The surface this nanobody covers on 50S ribosomal protein L19, from the Parcubacteria group, combines a stretch of β-strand with neighbouring loops and mixes nonpolar, polar and charged side chains. All structures and binding effects described here are computed, not measured.

Target sequence: MSAVKTDTKEQIGMPDVKPGMVVRVVQAFVDDKGKEINKAFRGIVIARKHGNEIGATFTVRGEASGQIIEKIFPIHSPMVKKIEVIGESKTRRSKLYFIRELSPNKIRKKLKTKYTAKK

Starting nanobody: QVQLQESGGGLVQAGGSLRLSCAASGNLSSIYLMGWYRQAPGKERELVAGIYGNGNTLYADSVKGRFTISRDNAKNTVYLQMNSLKPEDTAVYYCAVRAPLRGRTIILEYYWGQGTQVTVSS

Backbone model:
């Protein structure tokens, strides 16, 4: 039985993947020949489900090939190789599903995302 | 560079115990999650147990009550106590660490050990 320590955030000490972050997720796939291929997907985190449980996921909304796509990533999967946080918006909501109904201009005005400068 | 040194694997009879350890060293400012994954022949690598920086733990259902993860923060070392071992626990066990690479651009990346074999005979 695992020990669960609730409601103490001060000891985490590092960023967690949460709604409002803009991320680049590198995920591995196995092709037809059994070879591992990495693919990146960039977008805004709109939801996180199941907290820090083993089955926890986060949903990223982004654009690929001119289409708006939402992808769900299991946070503890070994195939989710890398999560780079490249920006963050201020939001009071734990879910950002409402942006699905907004134009890009309205999304930008509502979220006011600040991007991390490259160094 | 992050370096992980695993130890403690081996051959054990069913019902026995093993203790794995993994020491993390290198250019790490902090460690968010340390844990153990395992991969049996022909199967995908799966998370077995993890421990966060705040001490919270998580376990796969298949090992709850039998495995205990703990951490020595002073040594950046994680331990996996494996009790009541079963033949289905046979796998290569990999230590994994998730930590930021850079302070201004945060990269949540997994670092892997080279693996240690655990074999449980019936």
């Amino acid at each position: 039985m695992s020990a669960v320590k609730t409601d103490t955030k001060e000891q985490i000490g590092m960023p967690d993947v949460k709604p409002g972050m803009v991320v680049r997720v590198v995920q591995a796939f196995v092709d037809d020949k059994g070879k591992e291929i990495n693919k990146a997907f960039r977008g805004i985190v709109i939801a996180r489900k199941h907290g820090n449980e083993i089955g926890a996921t986060f949903t990223v909304r982004g654009e690929a090939s001119g289409q708006i796509i939402e992808k769900i990533f299991p946070i503890h999967s070994p195939m989710v190789k890398k999560i780079e946080v490249i920006g963050e918006s201020k939001t009071r909501r734990s879910k950002l599903y409402f942006i699905r109904e907004l134009s890009p201009n309205k999304i930008r005005k509502k979220l006011k995302t600040k991007y991390t400068a490259k160094k | 560079q992050v370096q992980l040194q695993e130890s403690g694997g081996g051959l054990v009879q069913a019902g026995g115990s093993l203790r794995l350890s993994c020491a993390a060293s290198g250019n790490l400012s902090s460690i968010y999650l340390m844990g153990w994954y395992r991969q049996a022949p022909g199967k995908e690598r799966e998370l077995v147990a993890g421990i966060y920086g705040n001490g919270n733990t998580l376990y796969a259902d298949s090992v709850k009550g039998r495995f205990t993860i703990s951490r020595d923060n002073a040594k950046n070392t994680v331990y996996l106590q494996m009790n009541s071992l079963k033949p289905e626990d046979t796998a290569v066990y990999y230590c994994a660490v998730r930590a930021p690479l850079r302070g201004r651009t945060i990269i949540l990346e997994y670092y892997w050990g080279q693996g240690t074999q655990v074999t449980v005979s019936s």

Numbering runs sequentially along each chain, not by an antibody scheme. Every change is made to the binder, starting from the current lead, the best design so far.

## Round 1

The starting design has no reliable pose, so Leu58 in CDR2 has no assignable partners. What does p.Leu58His do?

The variant is inferior by the score, and Leu58 stays. It too lacks a reliable pose, so contacts cannot explain the difference.

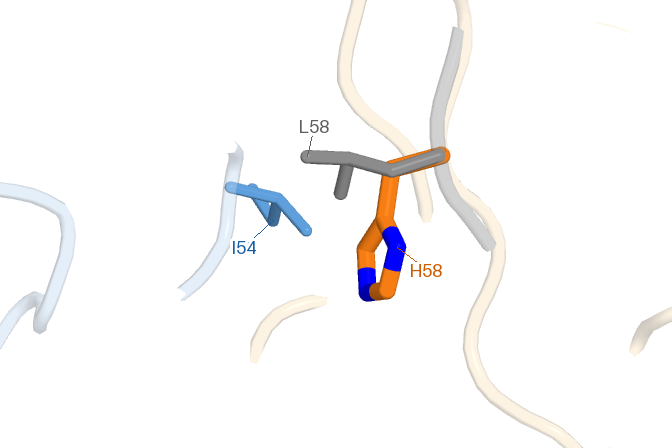
The p.Leu58His change near target Ile54, with the old binder laid onto the new pose, the old side chain gray, the new one orange and the target blue. Each close-up shows one of several predicted models, with close polar atoms joined by dashes; the discussion ignores those that don't recur across predictions.

## Round 2

Ile106 in CDR3 likewise has no defined contacts. Does trimming one carbon with p.Ile106Val matter?

Predicted affinity rises, and this becomes the current lead. Val106 rests against target Met14 and Val85 and forms a backbone-to-backbone hydrogen bond with Val85. The smaller side chain may let CDR3 settle beside the target strand while keeping the β-branching that suits an extended chain.

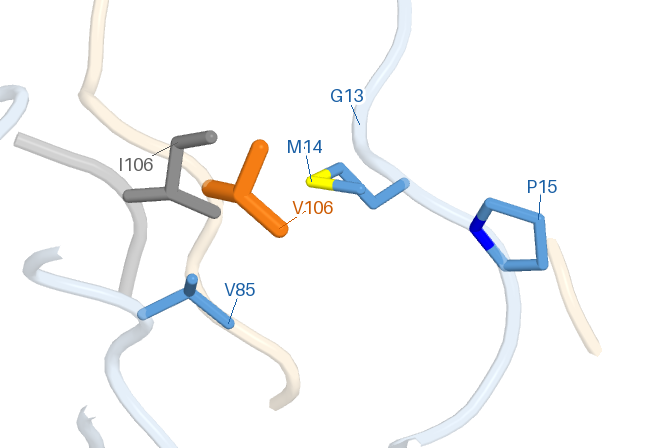
The p.Ile106Val change beside target Gly13, Met14, Pro15 and Val85.

## Round 3

Glu109 in CDR3 lies against target Lys82. How does p.Glu109Leu fare?

Predicted binding is reduced, so Glu109 remains. The binder can no longer be placed with confidence, plausibly because leucine offers no negative charge to complement the lysine.

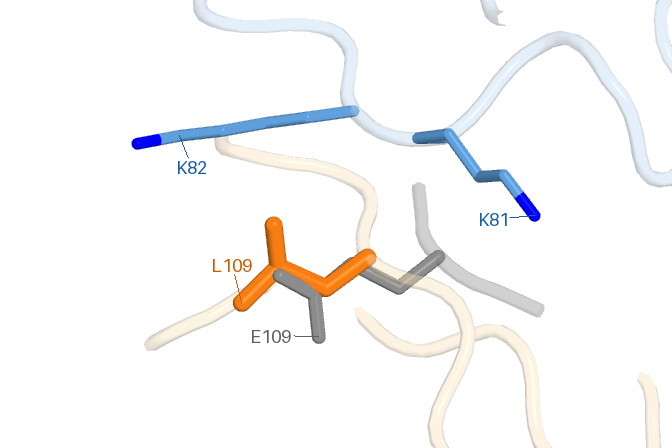
The p.Glu109Leu change with target Lys81 and Lys82.

## Round 4

Leu33 in CDR1 grazes target His76, Tyr59 in CDR2 grazes target Ile54, and Val106 contacts target Met14 and Val85. What follows from p.Leu33Asn/p.Tyr59Thr/p.Val106Trp?

The modelled interface deteriorates, and the set is dropped. No dependable pose remains. Tryptophan may be too bulky beside the strand, but its effect cannot be separated from the other two.

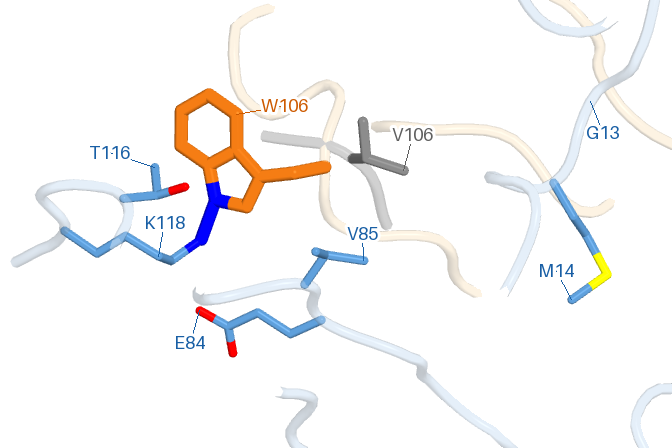
The p.Val106Trp change among target Met14, Glu84, Val85 and Thr116.

## Round 5

Tyr110 in CDR3 hydrogen-bonds to the backbone of target His76. What is the effect of p.Tyr110Asp?

Predicted affinity falls sharply, and the change is discarded. The pose becomes uncertain. Aspartate is short and cannot normally donate a side-chain hydrogen bond, and its charge probably sits poorly near backbone carbonyls.

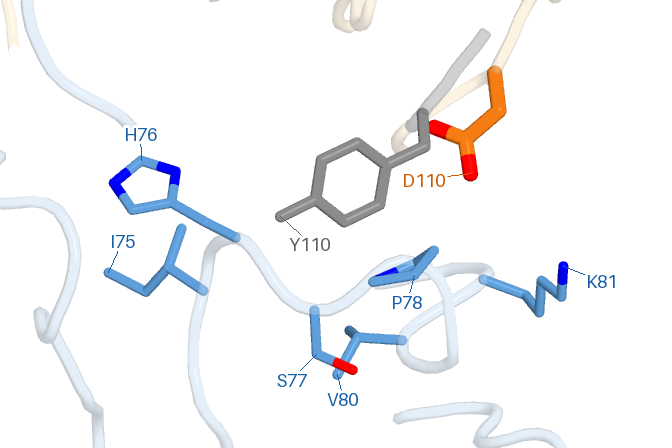
The p.Tyr110Asp change near target His76, Ser77, Pro78 and Val80.

## Round 6

Tyr32 in CDR1 only brushes target Pro15, Asp16 and Asn52. What happens when p.Tyr32Phe removes its hydroxyl?

Predicted binding is essentially unchanged, and the current lead keeps tyrosine. Phe32 leans on target Met14 and Asp16, while binder Arg98 gains a hydrogen bond to the target Val80 backbone. In this pose the hydroxyl seems to add little.

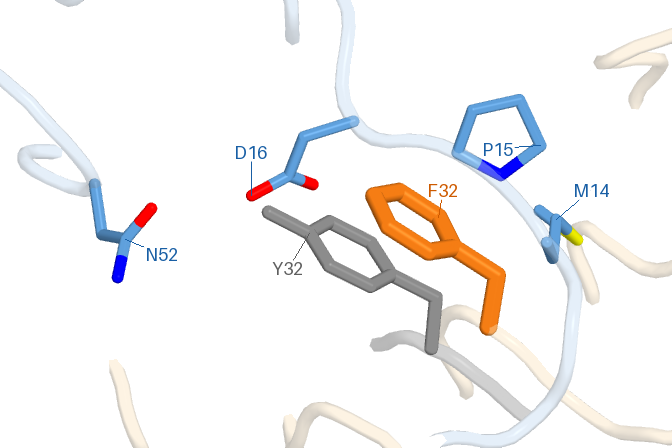
The p.Tyr32Phe change with target Met14, Pro15, Asp16 and Asn52.

## Round 7

Tyr32 retains those light contacts, while in CDR3 Pro100 skims target Gly13 and Ile107 lies on target Lys82 and Glu84. How does p.Tyr32Thr/p.Pro100Asp/p.Ile107Val compare?

By the score it is inferior, and it is set aside. There is no trustworthy pose. Lost ring surface or a more flexible CDR3 could contribute, though no single change can be blamed.

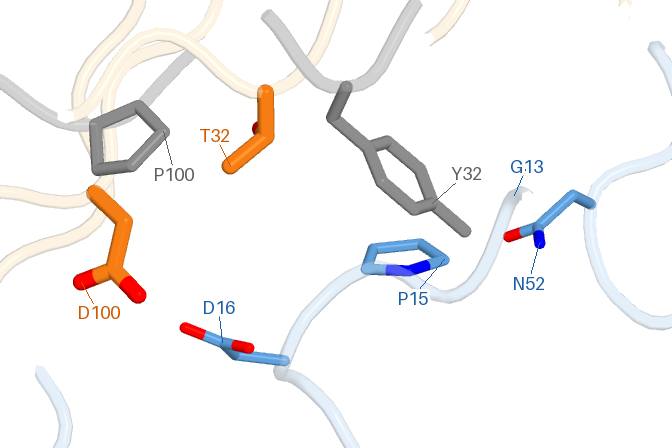
The p.Tyr32Thr/p.Pro100Asp changes near target Gly13, Pro15, Asp16 and Asn52.

## Round 8

Binder Tyr110 still bonds to the backbone of target His76. What does p.Tyr110Trp do?

Predicted binding is greatly improved, and Trp110 joins Val106 in the current lead. It packs against target His76, Ser77, Pro78 and Lys81 and hydrogen-bonds to the backbones of Ser77 and Val80. The pose shifts, bringing binder Tyr32 against target Ile75, with hydrogen bonds to target Arg48 and His76. The broad indole probably fills this loop better than tyrosine while still supplying a hydrogen-bond donor.

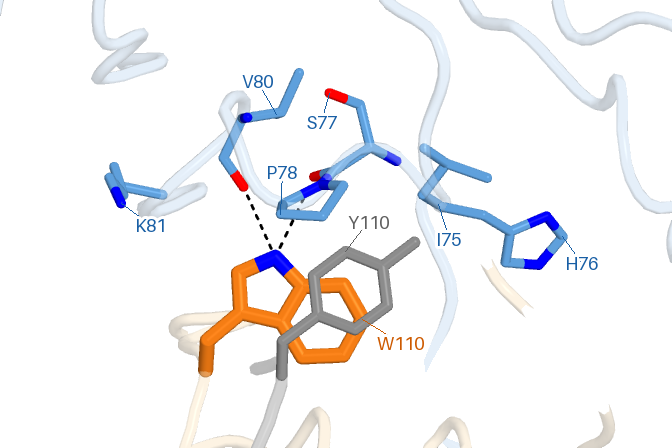
The p.Tyr110Trp change with target His76, Ser77, Pro78, Val80 and Lys81.

## Round 9

Leu101 in CDR3 makes no lasting contact with the target. Does p.Leu101Thr make a difference?

Predicted affinity falls, so leucine stays. Thr101 has no steady partner either, but binder Tyr32, Asn54 and Leu58 lose their packing on target Pro15, Met14 and Glu53, respectively. This suggests an indirect effect through loop shape.

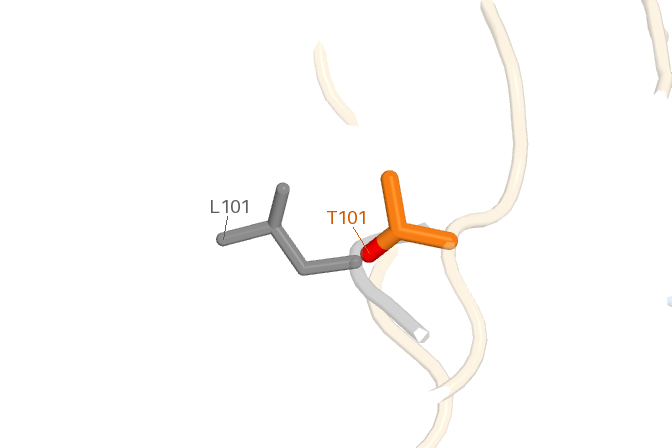
The p.Leu101Thr change, with no target residue close enough to draw.

## Round 10

In the current lead, Val106 only lightly touches target Ile83 and Glu84. What comes of p.Val106Pro?

The design is inferior by the score, and valine is retained. Pro106 packs and backbone-bonds with target Val85, and binder Pro100 reaches target Met14. However, binder Tyr32 loses its packing on target Pro15 and its bond to His76, and binder Tyr52 leaves Met14. Proline's rigidity may buy local fit at a cost elsewhere.

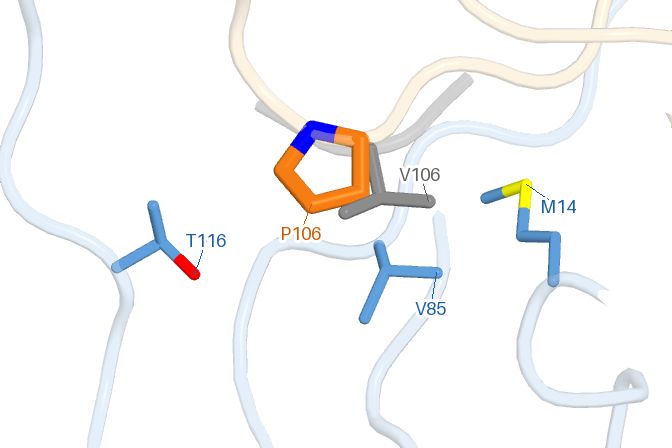
The p.Val106Pro change beside target Met14, Val85 and Thr116.

## Round 11

Leu58 in CDR2 now sits against target Glu53 and Ile54. How does p.Leu58Lys turn out?

The modelled interface deteriorates badly, and the change is rejected. No convincing pose survives. Although lysine could in principle pair with the glutamate, this site appears to prefer nonpolar packing, consistent with the earlier histidine result.

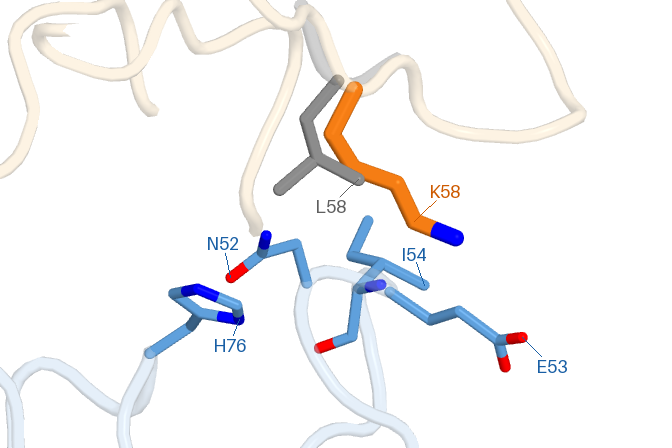
The p.Leu58Lys variant laid onto the earlier design's pose, near target Glu53, Ile54 and His76.

## Round 12

Ile31 in CDR1 grazes target Met14 and Pro15, and Gly55 in CDR2 has no steady partner. Leu108 in CDR3 nestles against target Pro15, Ile75 and Ile83, pairing backbones with Ile83. What does p.Ile31Met/p.Gly55Leu/p.Leu108Gln yield?

Predicted binding is reduced, and none is kept. Met31 and Leu55 make no stable contacts, while Gln108 holds on to Ile83 and bonds to the target Val80 backbone. The pose shifts, and despite gains elsewhere, binder Tyr32 loses target Arg48, Ile75 and His76. A polar amide on a nonpolar patch is one possible cause.

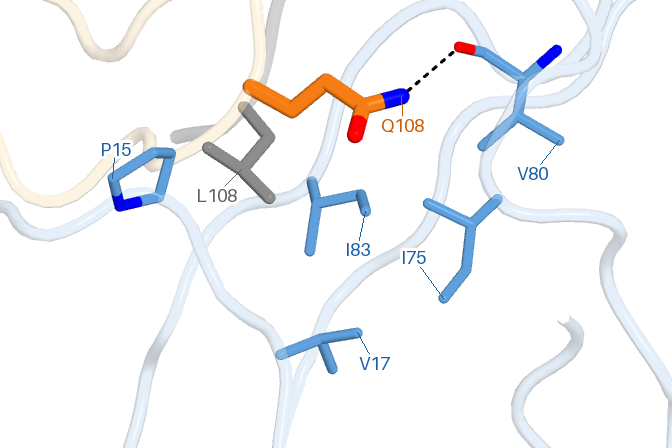
The p.Leu108Gln change among target Pro15, Ile75, Val80 and Ile83.

## Round 13

Arg98 in CDR3 hydrogen-bonds to the backbones of target Ile75 and Val80. Binder Val106 skims the strand, and Leu108 covers its nonpolar patch. What about p.Arg98Tyr/p.Val106Ile/p.Leu108Gln?

Predicted affinity falls steeply, leaving the current lead in place. The variant has no reliable pose. It may sacrifice both arginine's bonds and leucine's packing, but the contributions are not isolated.

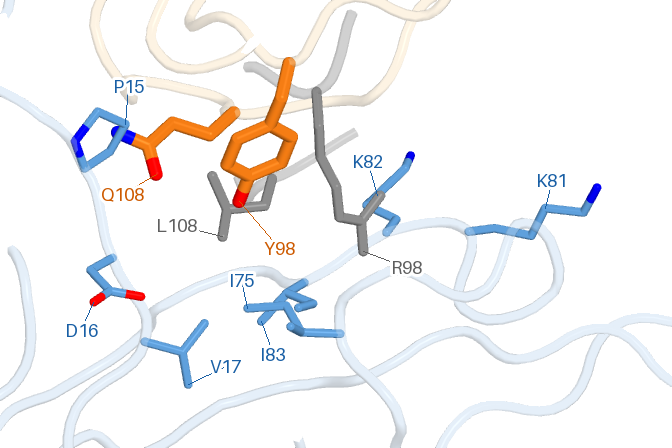
The p.Arg98Tyr/p.Leu108Gln changes laid onto the earlier design's pose, near target Pro15, Ile75, Lys81 and Ile83.

## Round 14

Ser30 in CDR1 touches target Pro15, with binder Arg98 and Leu108 engaged as before. How does p.Ser30Thr/p.Arg98Met/p.Leu108Tyr perform?

It is far inferior by the score and goes no further. Thr30 loses contact, Met98 and Tyr108 both lie on target Pro15 and Ile75, and Tyr108 keeps the Ile83 pairing while adding a bond to the Ile75 backbone. The pose moves, again costing binder Tyr32 its links to target Arg48, Ile75 and His76. Crowding and the loss of arginine's bonds may outweigh the new contacts.

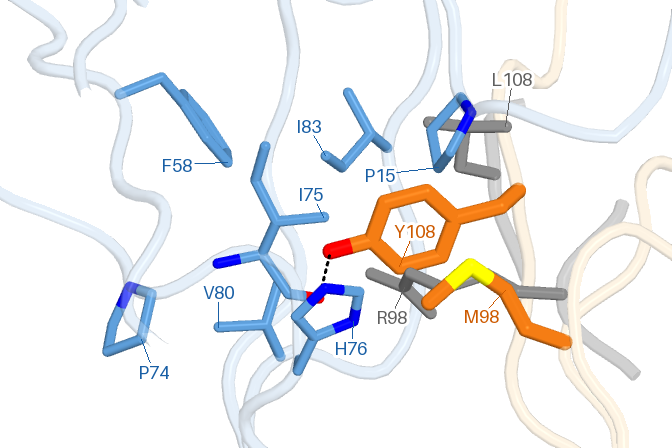
The p.Arg98Met/p.Leu108Tyr changes with target Pro15, Ile75, Val80 and Ile83.

## Round 15

Binder Gly55 has no persistent target contact. What does p.Gly55Thr do on its own?

The modelled interface deteriorates, so glycine stays. Thr55 finds no partner. Binder Tyr32 switches its hydrogen bond from target His76 to Asn52, and binder Tyr52 loses its packing on target Met14 and its bond to the Asn52 backbone. Glycine may permit a CDR2 turn that threonine distorts.

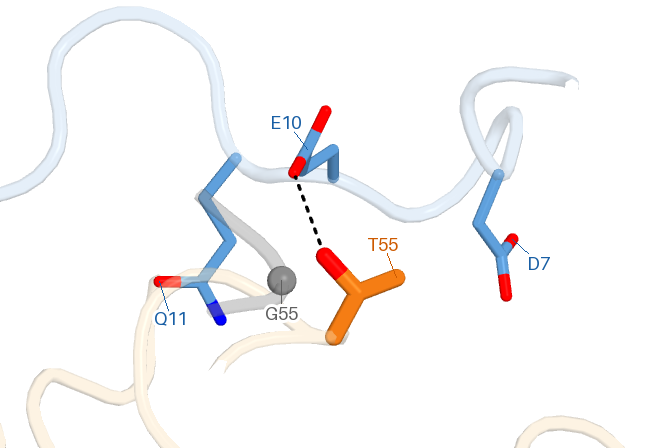
The p.Gly55Thr change near target Asp7, Glu10 and Gln11.

## Round 16

Gly53 in CDR2 brushes target Glu10, Gln11 and Met14, while binder Val106 and Leu108 lie along the strand at target Ile83. What results from p.Gly53Asn/p.Val106Leu/p.Leu108Gln?

Predicted binding is much reduced, and the set is dropped. Asn53 has no steady contact, Leu106 backbone-bonds to target Val85 and touches Thr116, and Gln108 keeps its Ile83 backbone bond but lies on target Met14. The pose shifts, with the same losses at binder Tyr32 as in round 14. Every Gln108 design so far loses ground, which implicates glutamine without isolating it.

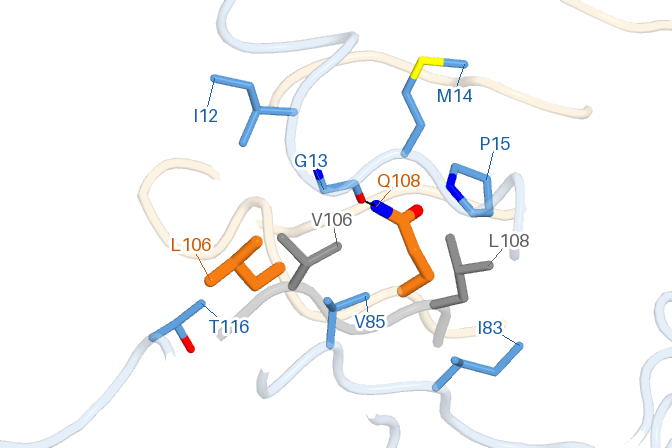
The p.Val106Leu/p.Leu108Gln changes beside target Met14, Ile83, Val85 and Thr116.

## Round 17

Ile107 in CDR3 rests on target Ile83. Does swapping isomers with p.Ile107Leu matter?

Predicted affinity falls a long way, and the swap is rejected. Leu107 lies on target Lys82 and Glu84. Binder Tyr32 loses its bond to target His76, and binder Asn54 and Leu58 part from target Met14 and Glu53. Losing β-branching may unsettle this extended segment.

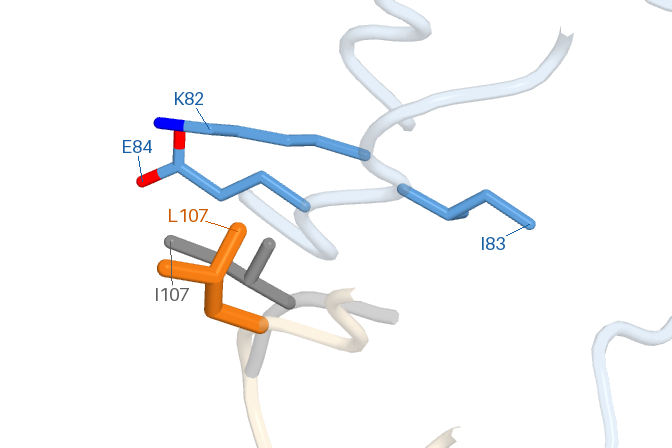
The p.Ile107Leu change with target Lys82, Ile83 and Glu84.

## Round 18

Ser29 in CDR1 has no steady partner, while in CDR3 Pro100 meets target Pro15 and Ile107 meets target Ile83. How does p.Ser29Asp/p.Pro100Val/p.Ile107Thr fare?

The modelled interface improves, and all three enter the current lead. Asp29 remains unengaged, Val100 keeps the Pro15 contact, and Thr107 lies on target Lys82 and Glu84. Threonine may suit these charged neighbours while preserving β-branching, but no single change earns the credit. Binder Tyr32 and Asn54 lose contacts much as in round 17, including the bond to target His76, so contacts alone do not explain the gain.

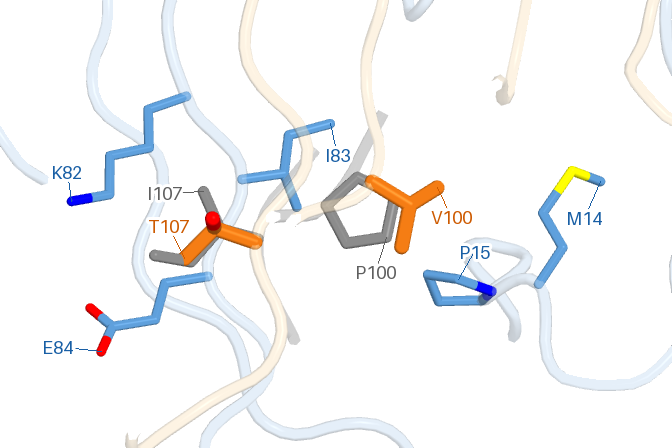
The p.Pro100Val/p.Ile107Thr changes near target Pro15, Lys82, Ile83 and Glu84.

## The resulting design

The best design overall carries p.Ser29Asp/p.Pro100Val/p.Ile106Val/p.Ile107Thr/p.Tyr110Trp. It is far superior to the start by the score and has a confidently predicted interface.

Final nanobody: QVQLQESGGGLVQAGGSLRLSCAASGNLDSIYLMGWYRQAPGKERELVAGIYGNGNTLYADSVKGRFTISRDNAKNTVYLQMNSLKPEDTAVYYCAVRAVLRGRTVTLEWYWGQGTQVTVSS

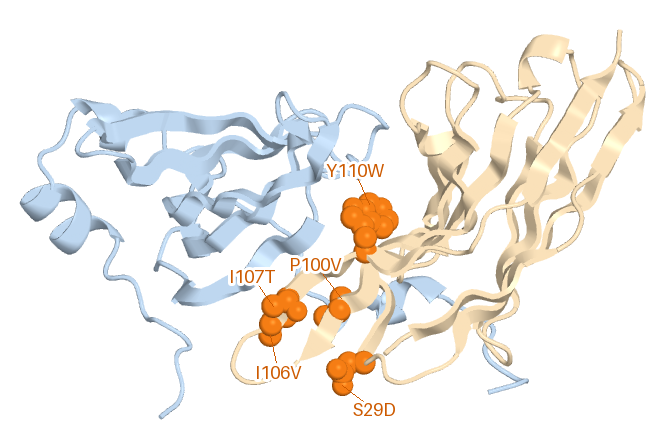
The whole final complex, with the target pale blue, the binder pale orange and side chains that differ from the start as orange spheres.

The predictions favor a CDR3 that runs along the target strand, with binder Val106 and Leu108 pairing backbones with target Val85 and Ile83 and both resting on target Pro15. They favor a large aromatic at binder position 110, where tryptophan against the target's His76 to Lys81 segment gives the clearest single gain. Compact valine suits binder position 106, a β-branched residue appears to suit 107, and an acidic one suits 109, beside target Lys82.

Around this core, binder Arg98 bonds to the target Val80 and Lys81 backbones, binder Tyr32 covers target Met14 and Ile75, and binder Tyr52 bonds to target Asn52 and His76. Nonpolar Leu47 and Leu58 of the binder cover target Ile54, while its framework residues Tyr37, Arg45 and Trp112 surround target Pro78.

On the binder, the predictions disfavor aspartate at 110, leucine at 107 or 109, proline at 106, and lysine or histidine at 58. Replacing Arg98 or Leu108 also looks costly, though that evidence comes only from combined changes. Threonine at Gly55 or Leu101 lowers predicted affinity without steady target contact, so residues that may shape the loops deserve care as well.